Engineer: What is the target, and where does the antibody sit on it?

Analyst: It is a WXG100 family type VII secretion target from Lentzea. The site is a helical surface where small alanines lie among charged and polar side chains.

Engineer: The target sequence is: MSGNAFEVTTADLDALAKHIGDISDQIQGEARTVRGAAEQVQSTWAGDAAAAFQNLMNRMDEDVRKLNEALREIQAAIASTADVYQRNEEEQKQAVQGIAGRL

The starting antibody Fv, numbered sequentially along each chain, is: VH: QVQLQQPGAELVKPGASVKVSCKASGYTFTDYFMYWVKQRPGQGLEWIGRITPILGKTNYNQKFKGKATLTVDKSSSTAYMQLSSLTSEDSAVYYCAIGPFDRPYAMEYWGQGTSVTVSS VL: DIVMTQSQKFMSTSVGDRVSVTCKASQNVNNYLAWYQQKPGQSPKALIYSASSRLSGVPDRFTGSGSGTDFTLTISNVQSEDLAEYFCQQGYGGISTFGAGTKLELK

What kind of evidence do we have?

Analyst: All structures and binding effects here are computed predictions, not laboratory measurements.

Engineer: What does light G94T do in CDR-L3?

Analyst: It ranks worse than the parent sequence, our running best. The glycine backbone hydrogen-bonds to target D83, whereas the variant has no reliable pose. A branched side chain may distort this stretch of loop.

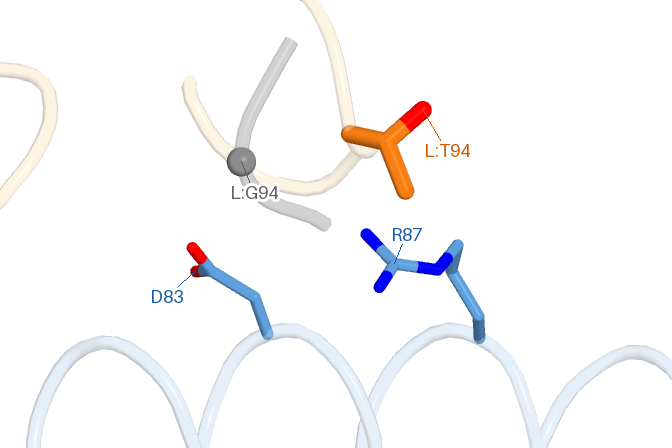
Light G94T laid onto the parent's pose near target D83 and R87, with the old side chain gray, the new one orange and the target blue. Throughout, dashed lines are the polar contacts of just the one model drawn; the text counts only contacts that most of the models share.

Engineer: And light Y92T, in the same loop?

Analyst: The score is essentially unchanged, so tyrosine stays. It packs on target Q86 and hydrogen-bonds to that residue's backbone and to E89, while threonine only grazes Q86. Those bonds apparently add little.

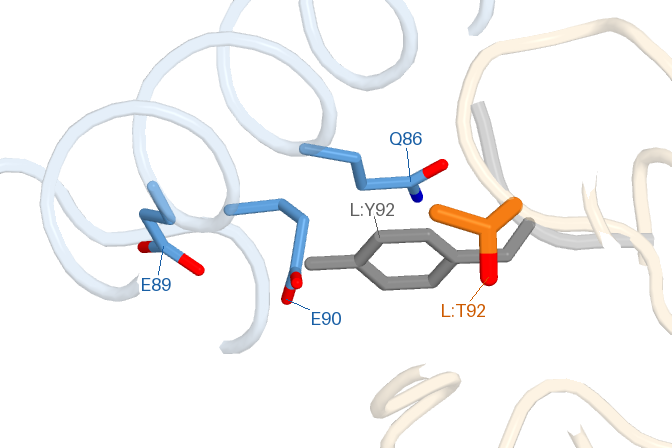
Light Y92T near target Q86, E89 and E90.

Engineer: What about light Y92F?

Analyst: That is a predicted gain, and it joins the parent sequence. Phenylalanine gives up the hydrogen bonds but packs on target Q86 and E90. The ring may supply useful packing without a hydroxyl that must shed water.

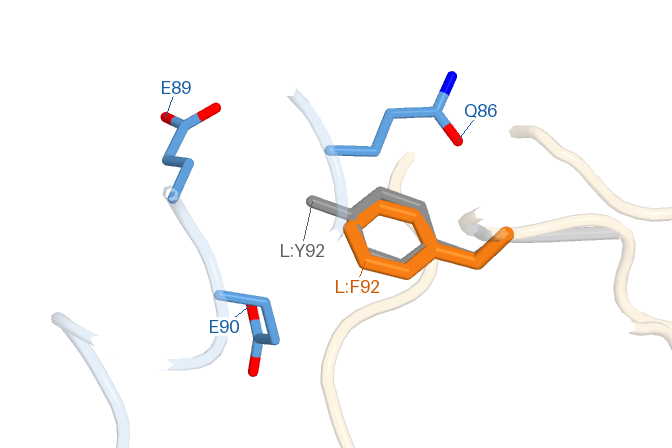
Light Y92F near target Q86, E89 and E90.

Engineer: How do heavy D31S, F101L and D102N fare together?

Analyst: They score below the parent and leave the pose uncertain. In the parent, D31 in CDR-H1 forms a salt bridge with target R72. In CDR-H3, F101 packs on target R72, Q75 and A76, and D102 on A17 and K18. Losing the salt bridge could matter, but no swap is isolated.

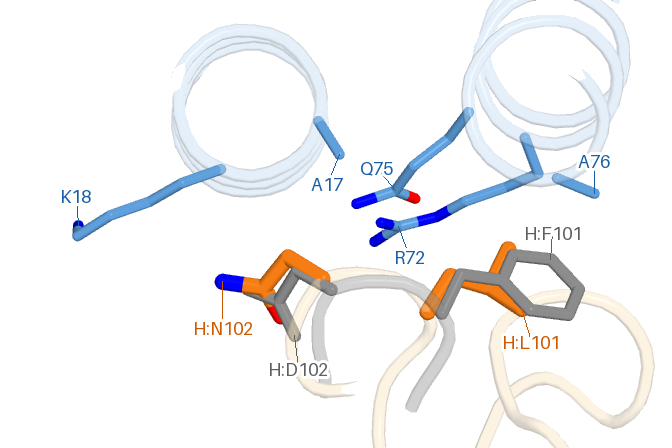
Heavy F101L and D102N near target A17, K18, R72, Q75 and A76.

Engineer: What happens with light Y32F in CDR-L1?

Analyst: Predicted affinity decreases sharply. The tyrosine packs on and hydrogen-bonds to target D14 and Q86, and the variant finds no dependable placement. The hydroxyl seems important in this parent.

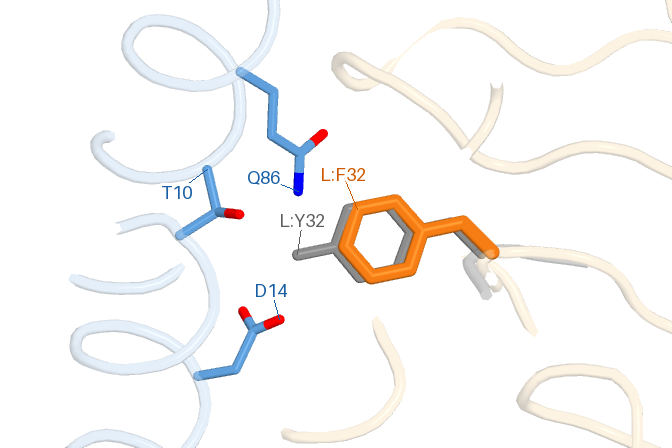
Light Y32F near target T10, D14 and Q86.

Engineer: And reversing a charge in CDR-H2, with heavy K57E?

Analyst: It ranks about level, so the parent stands. Lysine packs on target S80, while glutamate hydrogen-bonds to it. Either charge appears acceptable beside this neutral serine.

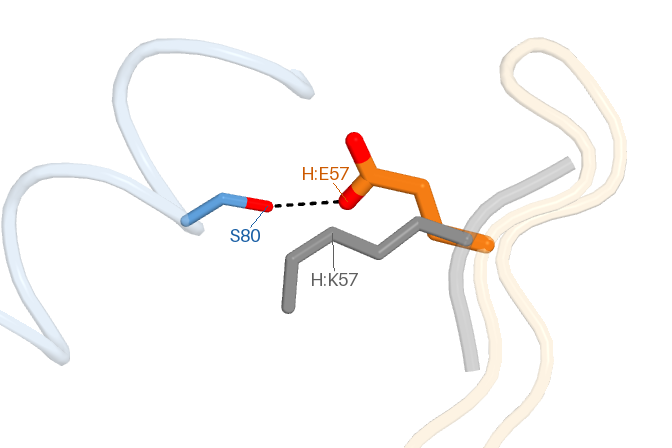
Heavy K57E near target S80.

Engineer: What does heavy T30V do in CDR-H1?

Analyst: It is inferior by the score. Threonine only brushes target R72, and with valine the pose becomes uncertain. So faint a contact doesn't explain the loss, though the hydroxyl might support the loop.

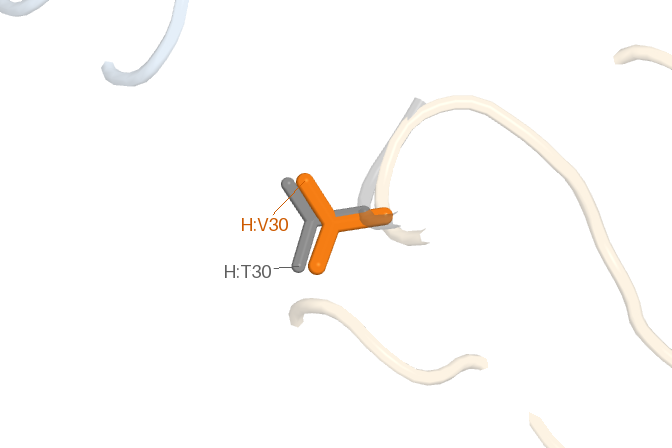
Heavy T30V, with no target residue close enough to draw.

Engineer: How about heavy F33Y, a little further along?

Analyst: There is no real change in rank, and phenylalanine stays. It packs on target A79, whereas tyrosine just skims A79 and S80. The hydroxyl seems to gain nothing.

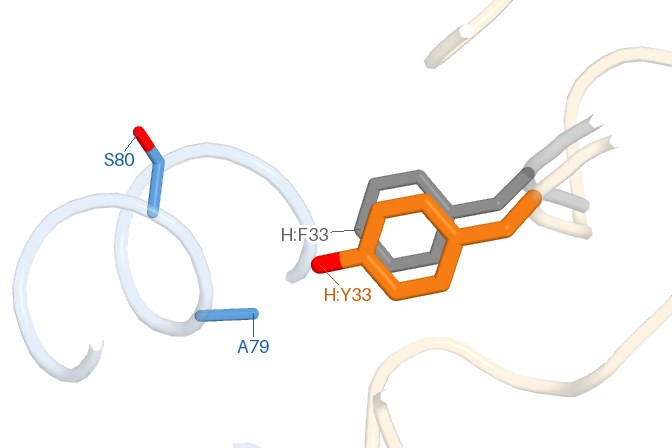
Heavy F33Y near target A79 and S80.

Engineer: What if heavy T30R, heavy K57M and light F92Y come together?

Analyst: The variant scores far below the parent. With no trustworthy pose, I can't say what replaces the parent's contacts: heavy T30 near target R72, heavy K57 on S80, and light F92 on Q86 and E90. Restoring tyrosine undoes an earlier gain, and the new arginine might repel target R72, but their shares are unknown.

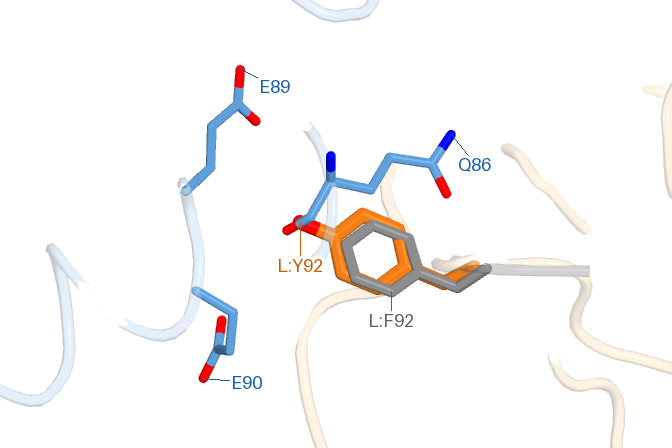
Light F92Y near target Q86, E89 and E90.

Engineer: And light G93Y, back in CDR-L3?

Analyst: That brings a predicted loss and an unsettled pose. The glycine backbone hydrogen-bonds to target Q86 and R87. As at light G94, a side chain probably hinders the loop's close approach.

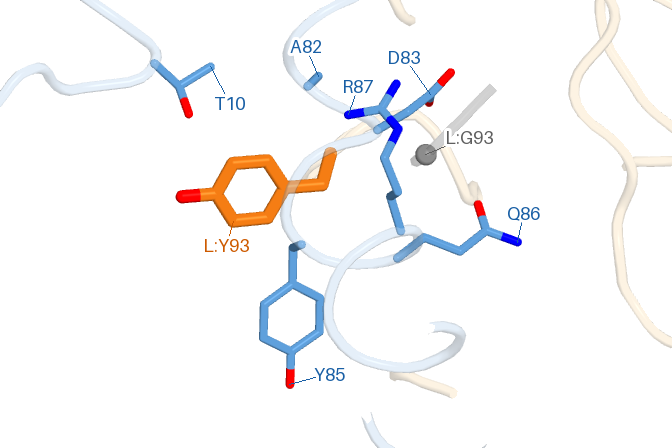
Light G93Y near target D83, Q86 and R87.

Engineer: What about heavy Y32R and F101L with light Y32F?

Analyst: The combination roughly ties with the parent and isn't carried forward. Heavy position 32 makes no lasting target contact either way. Heavy L101 keeps packing on target R72 and Q75 but leaves A76. Light F32 loses tyrosine's hydrogen bonds and packs on target T10 and Q86. Since light Y32F alone costs so much, the heavy swaps apparently compensate, though the contacts don't show how.

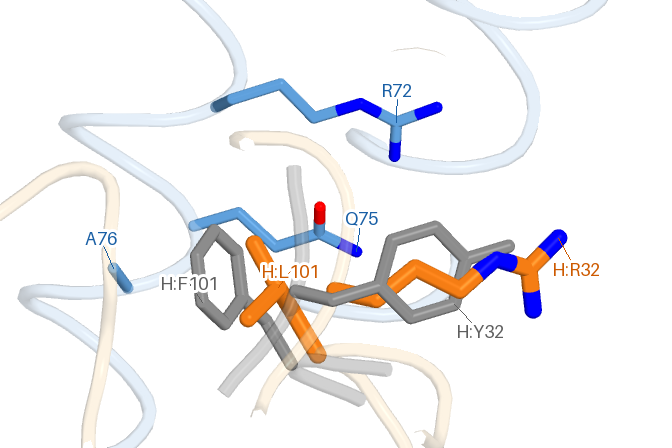
Heavy F101L and Y32R, with target R72, Q75 and A76.

Engineer: How do heavy K57E, F101L and P104R do together?

Analyst: Predicted affinity increases greatly, and all three enter the parent sequence. In CDR-H3, P104 hardly reaches target A79, whereas R104 forms salt bridges with D14 and D83, packs on A79 and A82, and hydrogen-bonds to Q86. Heavy E57 again bonds to target S80, and L101 packs on R72 and Q75. Meanwhile, heavy F33 loses its packing on target A79, and light Y32 its bond to Q86.

Arginine suits this patch, since its long stem can lie over alanines while its charged tip reaches the aspartates. That is a plausible source of the gain, but no variant isolates it.

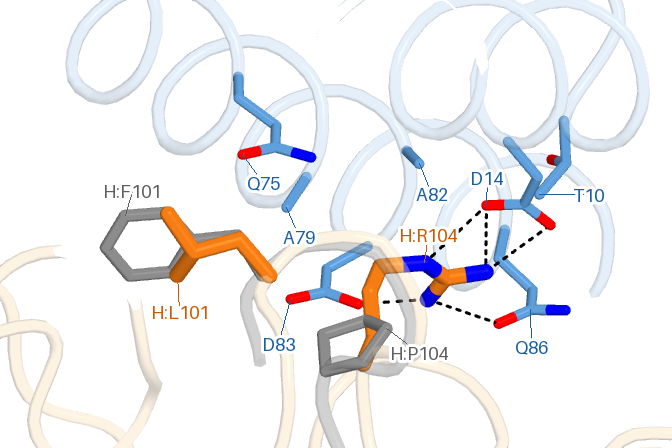
Heavy F101L and P104R near target D14, Q75, A79, A82, D83 and Q86.

Engineer: And heavy R50K and N59L with light N30S?

Analyst: The score holds about steady, so the parent is retained. In CDR-H2, lysine preserves arginine's salt bridge with target D83, suggesting either cation can serve. Heavy N59 grazes target D83 and R87, and leucine only R87. Light position 30 has no consistent contact either way, and heavy F33 regains target A79.

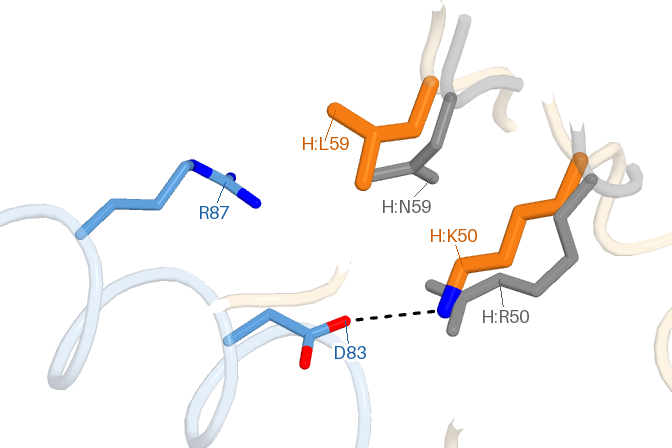
Heavy R50K and N59L near target D83 and R87.

Engineer: What does heavy T52A do in CDR-H2?

Analyst: It ranks far worse. Both residues merely brush target A76, so the direct contact doesn't explain it. Elsewhere in the heavy chain, R104 loses its packing on target A79 and A82, while F33 gains A79, L55 gains E73, and Y105 bonds to D83. Threonine may help hold the loops in position.

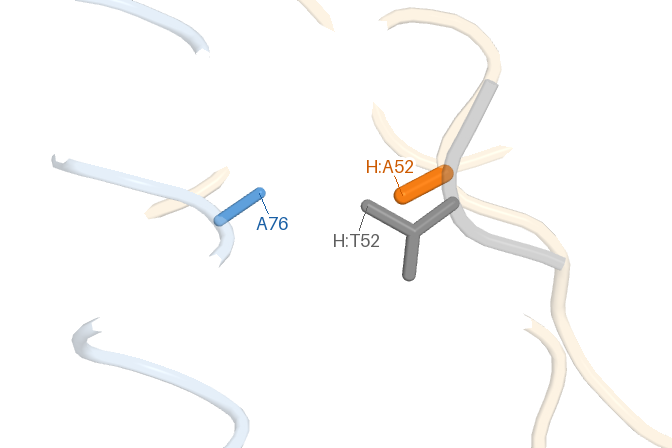
Heavy T52A near target A76.

Engineer: And heavy Y32R by itself, in CDR-H1?

Analyst: It is superior by the score and is kept. Neither residue touches the target steadily, so the effect looks indirect, perhaps through CDR-H3. There, L101 gains a backbone hydrogen bond to target Q75, and R103 gains a salt bridge with D14 and packing on A79. Heavy R104 gives up its bridge to target D14, and heavy D102 leaves A17 and K18.

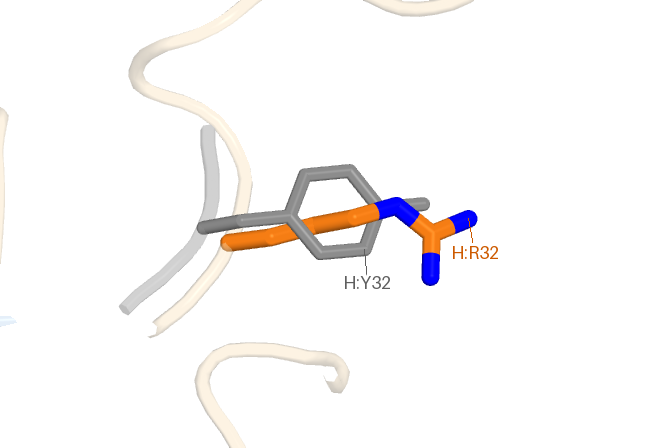
Heavy Y32R, with no target residue close enough to draw.

Engineer: Which design is best overall?

Analyst: The one carrying light Y92F and heavy Y32R, K57E, F101L and P104R. It scores far above the start, with a confidently predicted interface. Its sequence is: VH: QVQLQQPGAELVKPGASVKVSCKASGYTFTDRFMYWVKQRPGQGLEWIGRITPILGETNYNQKFKGKATLTVDKSSSTAYMQLSSLTSEDSAVYYCAIGPLDRRYAMEYWGQGTSVTVSS VL: DIVMTQSQKFMSTSVGDRVSVTCKASQNVNNYLAWYQQKPGQSPKALIYSASSRLSGVPDRFTGSGSGTDFTLTISNVQSEDLAEYFCQQGFGGISTFGAGTKLELK

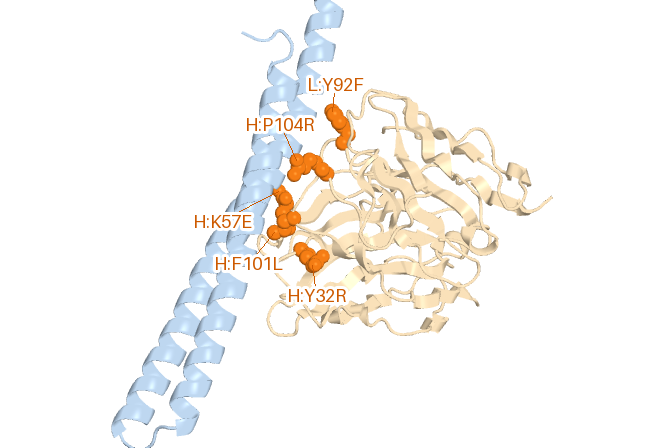
The final complex, with the target pale blue, the binder pale orange and the changed side chains as orange spheres.

Engineer: So what does this target want from a binder?

Analyst: The predictions favor positive charge at target D14 and D83. In the final model, heavy R103 bridges both and lies over A79 and A82, heavy R104 packs on D14, and heavy R50 also pairs with D83. Target R72 pairs with an acid, heavy D31. Hydrophobic heavy I54, L55 and L101 cover target R72, E73, Q75 and A76, while heavy E57 bonds to S80.

On the light chain, they favor phenylalanine at 92 against target Q86, tyrosine at 32 bonding to D14, and glycines at 93 and 94 whose backbones reach D83, Q86 and R87. They argue against enlarging those glycines, removing the light Y32 hydroxyl on its own, or putting valine at heavy 30 or alanine at heavy 52. Those threonines, like heavy R32, appear to matter despite little or no contact with the target.